A minibinder against a PadR family transcriptional regulator

The binder covered a mostly helical surface of the target, the regulatory protein PadR from Bacillota, and reached onto neighbouring strands and loops. That surface presents tyrosines, glycines and a proline, interspersed with acidic and basic side chains.

Target sequence: MNKNYERQLKKGVFEILVLQLLIKEEKYGYQLINELKDKSDGVFTLKEGTLYPILYRLEDDGLVVSRWSIPSGKEVSRKYYAITDEGRATLEALKILWNGFSDKVIEILHE

The 68-residue starting minibinder: DDELEDLFRELLAAAEQFDDFDDFMDWLDDYADSSDSDSARALFRRFFNYGGYMDRLYRLFRRRRRAR

Nothing here was measured; the structures and the effects of edits all came from a prediction model. Each mutant was made from, and compared with, the best design so far, which I call the working design.

Summary for D29E+Y58F: a large predicted setback. Binder Asp29, in helix 2, had hydrogen-bonded to the backbone of target Gly49 and Thr50. Binder Tyr58, in helix 4, had rested against target Tyr56 and hydrogen-bonded to Asp60. The mutant could not be placed on the target reliably. Lengthening the acid or removing the hydroxyl could each have spoiled a hydrogen bond, but the pair did not separate these possibilities.

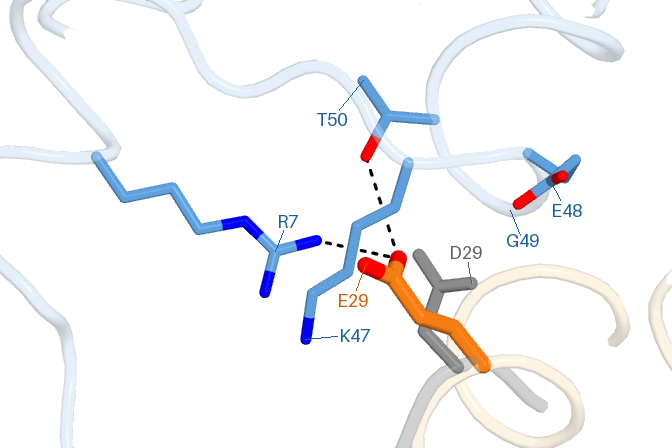
D29E, with the old side chain in gray, the new one in orange, and target Arg7, Lys47, Glu48, Gly49 and Thr50 in blue. Throughout, dashed lines are the polar contacts of just the one model drawn; the text counts only contacts that most of the models share.

D6A on the binder left predicted binding about level with the working design. Position 6, in helix 1, made no lasting contact with the target as aspartate or alanine, so there was presumably little to lose. The edit was not kept.

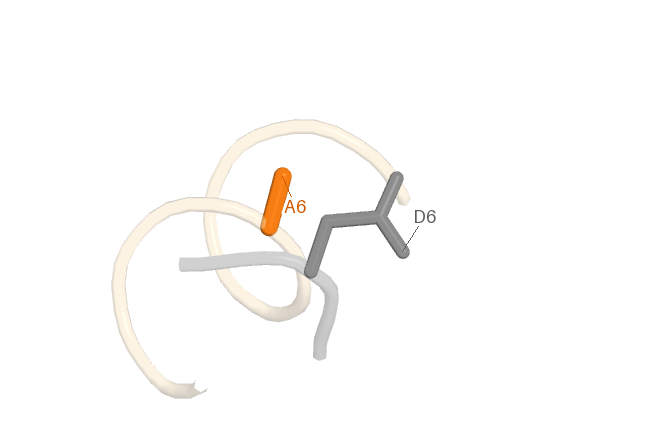
D6A, with no target residue near enough to draw.

If I had to sum up the prediction for Y58L, it would be much worse. Leucine still lay against target Tyr56 but could not hydrogen-bond to Asp60. I infer that hydrophobic contact alone was insufficient, and that the hydroxyl, the ring or both mattered. The starting sequence remained the working design.

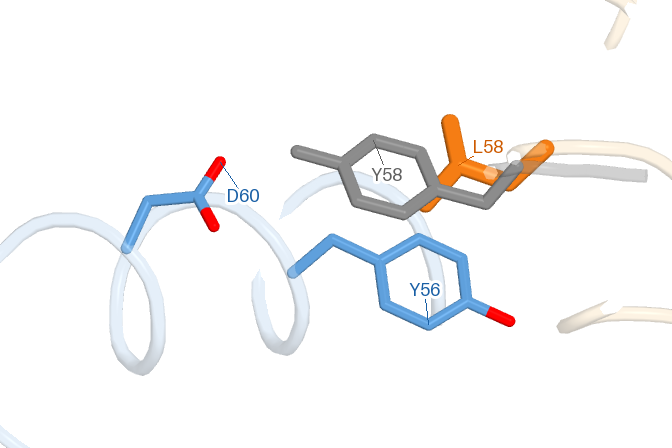
Y58L beside target Tyr56 and Asp60.

Summary for R45F: a predicted improvement. Binder Arg45, in helix 3, had no consistent partner on the target, whereas phenylalanine settled against target Tyr30. Pairing the rings probably buried more nonpolar surface and widened the interface. R45F was carried forward.

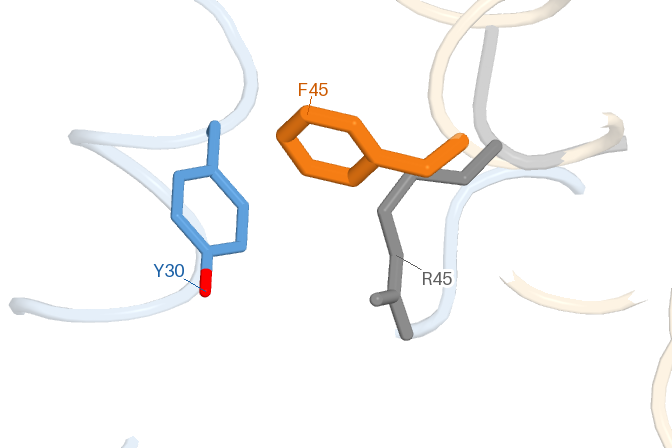
R45F beside target Tyr30.

D55N+R62K on the binder sent predicted binding far below the working design. In helix 4, binder Asp55 had hydrogen-bonded to target Tyr56 and formed a salt bridge with Lys79, while binder Arg62 had paired with target Asp60. No trustworthy arrangement of the complex emerged. Asparagine removes a charge and lysine preserves one, so I suspect D55N, although it was never tried alone.

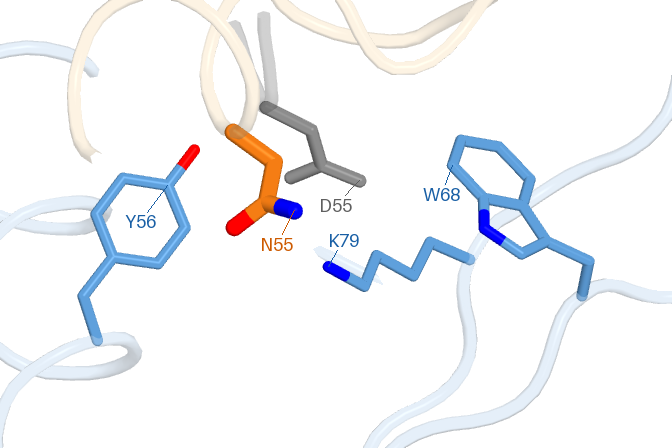
D55N among target Tyr56, Trp68 and Lys79.

In a word, the prediction for R62H was neutral. Histidine gave up the salt bridge to target Asp60. The working design's bridges from binder Asp26 to target Lys11 and from binder Asp30 to target Arg7 also disappeared. These pairs apparently contributed little, as is common when water competes for the charges. Arg62 stayed.

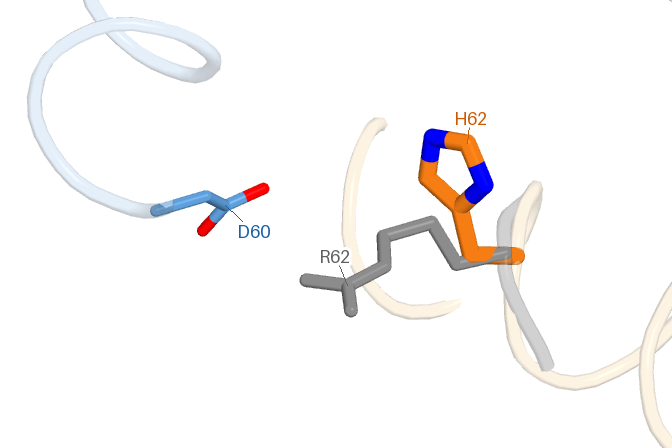
R62H near target Asp60.

Summary for D30L+Y58L: a severe computed setback. The edits removed the acid that had paired with target Arg7 and the tyrosine that had engaged target Tyr56 and Asp60, and the binder's position became uncertain. Y58L had already done great harm alone, so the result said little about D30L.

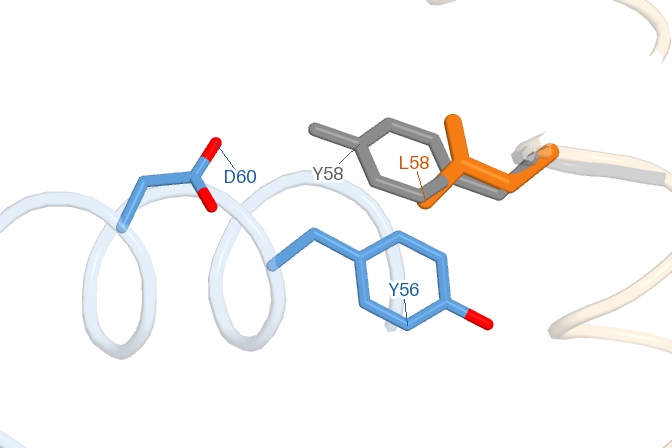
The Y58L edit of this pair, with target Tyr56 and Asp60.

D33G on the binder kept expected binding essentially flat against the working design. Glycine lost the salt bridge from helix 2 to target Lys47, and binder Asp30 let go of target Arg7. Both pairings looked dispensable, but nothing was gained and the edit was dropped.

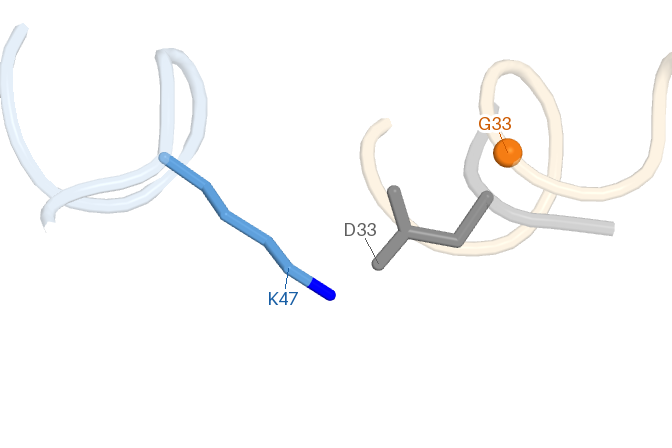
D33G near target Lys47.

Put briefly, the prediction for M54Y was far worse. Binder Met54, in helix 4, had hydrogen-bonded to target Tyr56 through its backbone, and the mutant had no dependable placement. Tyrosine has the same backbone, so that bond alone does not explain the loss. Perhaps a rigid ring could not fit where flexible methionine had.

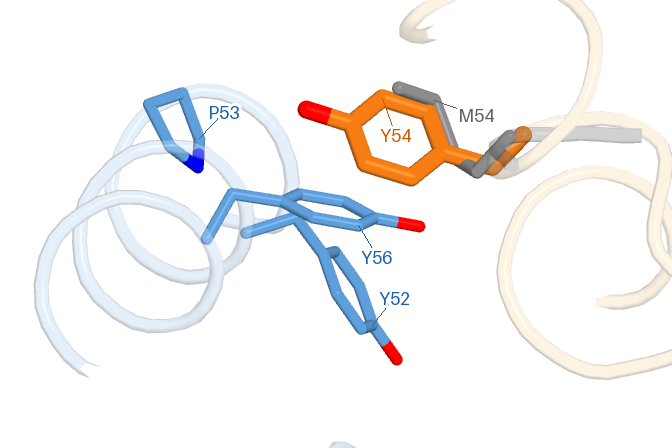
M54Y with target Tyr52, Pro53 and Tyr56.

Summary for Y50E: a neutral change in the model. This binder loop residue kept its contact with target Val76 and, as glutamate, added a salt bridge to Arg78. Binder Met54 also came against target Tyr52. The new contacts may only have compensated for the lost ring, and the edit was not adopted here.

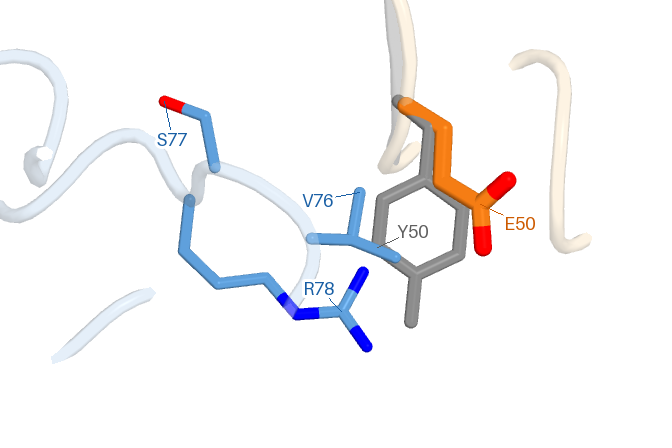
Y50E beside target Val76, Ser77 and Arg78.

R62Q on the binder left modelled binding roughly where the working design had it. Glutamine, like histidine, lost the bridge to target Asp60 and found no stable replacement, which strengthened the inference that this bridge was optional. The working design still carried only R45F.

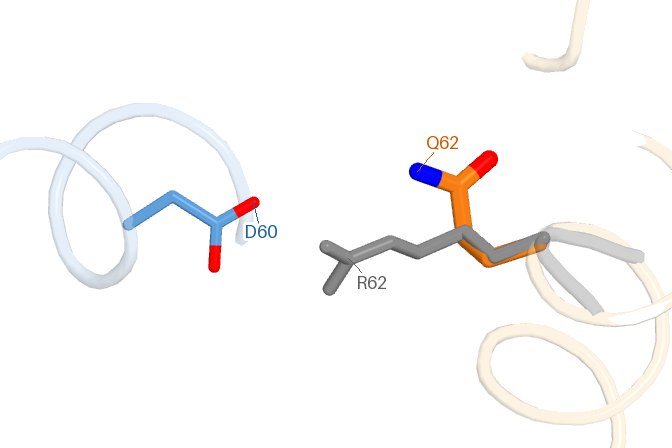
R62Q near target Asp60.

If I had to sum up M25Y, I would call it much worse in the prediction. Binder Met25, in helix 2, had lain over target Gly49 and Pro53, and with tyrosine there the complex could not be modelled with confidence. Glycine lets a partner helix approach closely, so the bulky ring probably lacked room.

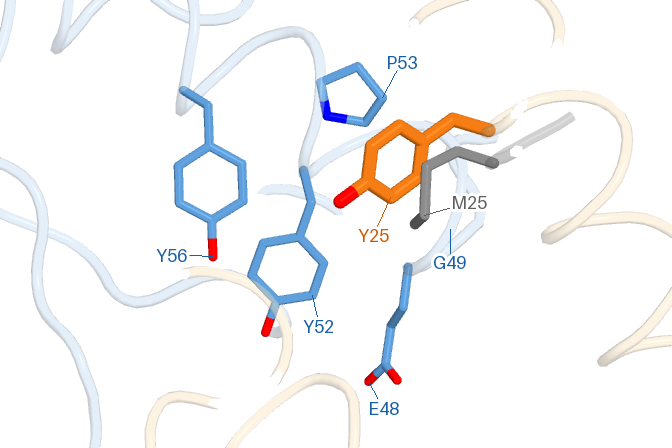
M25Y with target Glu48, Gly49, Tyr52, Pro53 and Tyr56.

Summary for F48R+Y50E: a major predicted setback. Binder Phe48, in helix 3, had leaned on target Glu48 and Tyr52, its backbone hydrogen-bonding to the latter. Arginine formed a salt bridge with target Glu48 but lost Tyr52, while binder Glu50 only grazed target Val76. Among other shifts, binder Asp29 stopped packing against target Gly49, and the bridges to target Lys11 and Arg7 opened. Since Y50E alone had been neutral, losing the ring at binder position 48 was the likelier cause.

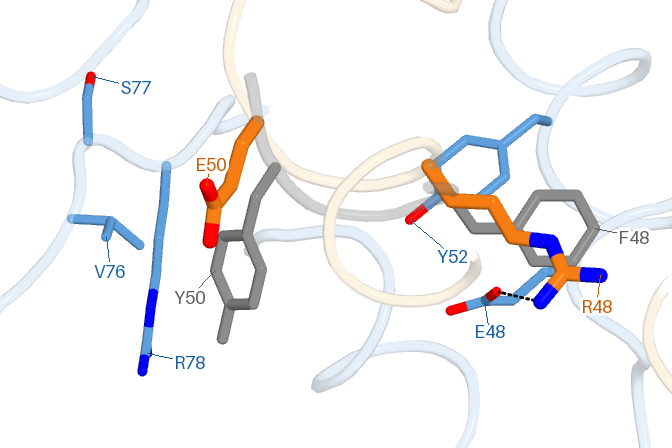
F48R+Y50E with target Glu48, Tyr52, Val76, Ser77 and Arg78.

F48Y+Y50E on the binder raised predicted binding above the working design. Binder Tyr48 preserved phenylalanine's contacts with target Glu48 and Tyr52, while binder Glu50 lay against target Val76 and Arg78, forming a salt bridge with the arginine. Binder Asp22, Phe45 and Asn49 gained contact with target Pro53, Arg78 and Tyr28 respectively, though the bridges to target Lys11 and Arg7 were lost. Keeping a ring at position 48 may have let the loop's charge pair pay off, but F48Y was never tried alone. Both edits joined R45F.

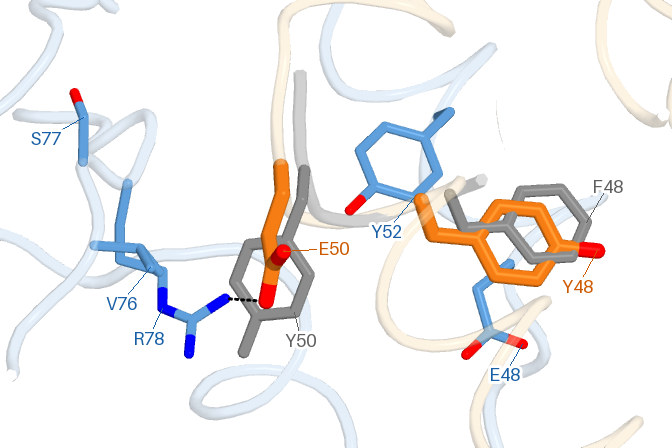
F48Y+Y50E with target Glu48, Tyr52, Val76, Ser77 and Arg78.

In a word, the computed result for E50N was worse. Asparagine still touched target Val76 and hydrogen-bonded to the backbone of Ser77, but both it and binder Phe45 lost target Arg78. A neutral amide seemed a poor substitute, offering neither glutamate's charge nor the original tyrosine's broad surface. Glu50 stayed.

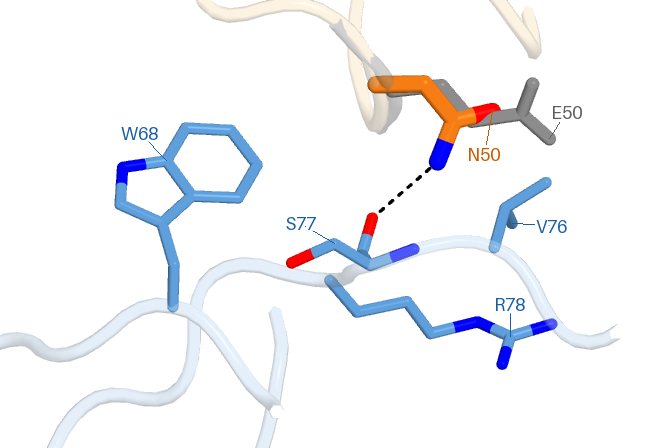
E50N among target Trp68, Val76, Ser77 and Arg78.

Summary for N49Y: an improvement in the prediction. Binder Asn49, in helix 3, had touched target Tyr28 and hydrogen-bonded to Tyr52 and the backbone of Tyr30. Tyrosine instead spread across target Tyr28, Gly29, Tyr30 and Glu48 and hydrogen-bonded to that glutamate. The broader packing apparently outweighed losing the old hydrogen bonds and the contact between binder Phe45 and target Arg78. The edit was kept.

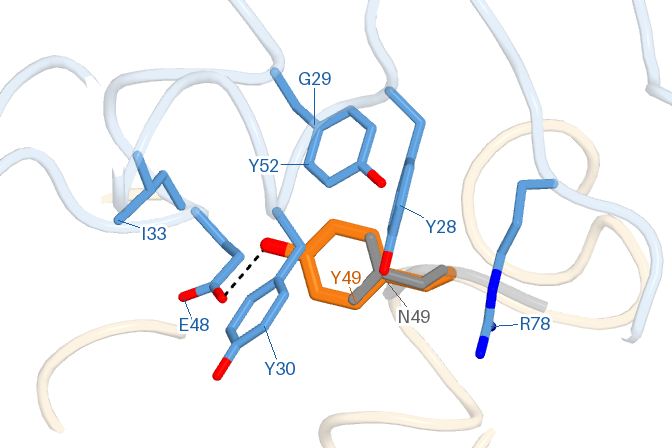
N49Y with target Tyr28, Gly29, Tyr30, Ile33, Glu48, Tyr52 and Arg78.

The best design overall was R45F+F48Y+N49Y+Y50E, predicted to be far better than the start, with a confidently modelled interface.

Final sequence: DDELEDLFRELLAAAEQFDDFDDFMDWLDDYADSSDSDSARALFFRFYYEGGYMDRLYRLFRRRRRAR

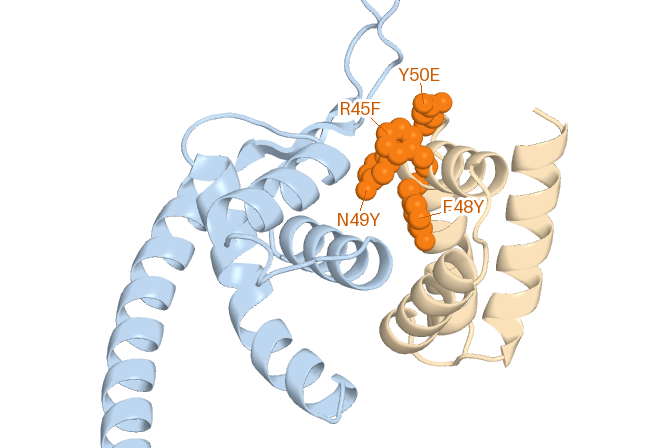
The whole final complex, with the target pale blue, the binder pale orange and the side chains that differ from the start as orange spheres.

For this target, the predictions favored an aromatic face on binder helix 3: Phe45 against target Tyr30, a ring at position 48 against target Glu48 and Tyr52, and Tyr49 across target Tyr28 to Tyr30. In the adjoining binder loop, they preferred glutamate to asparagine at position 50, opposite target Arg78. They also favored retaining binder Met25 over target Gly49 and Pro53, binder Met54 by target Tyr52 and Tyr56, and binder Tyr58 against target Tyr56 and Asp60. Binder Asp29 and Asp55 looked worth keeping too, though that evidence came only from paired edits.

The models disfavored tyrosine in place of either interface methionine, leucine at binder position 58 and, probably, arginine at 48. The salt bridges from binder positions 26, 30, 33 and 62 appeared expendable, so close-fitting nonpolar and aromatic side chains seemed the better priority.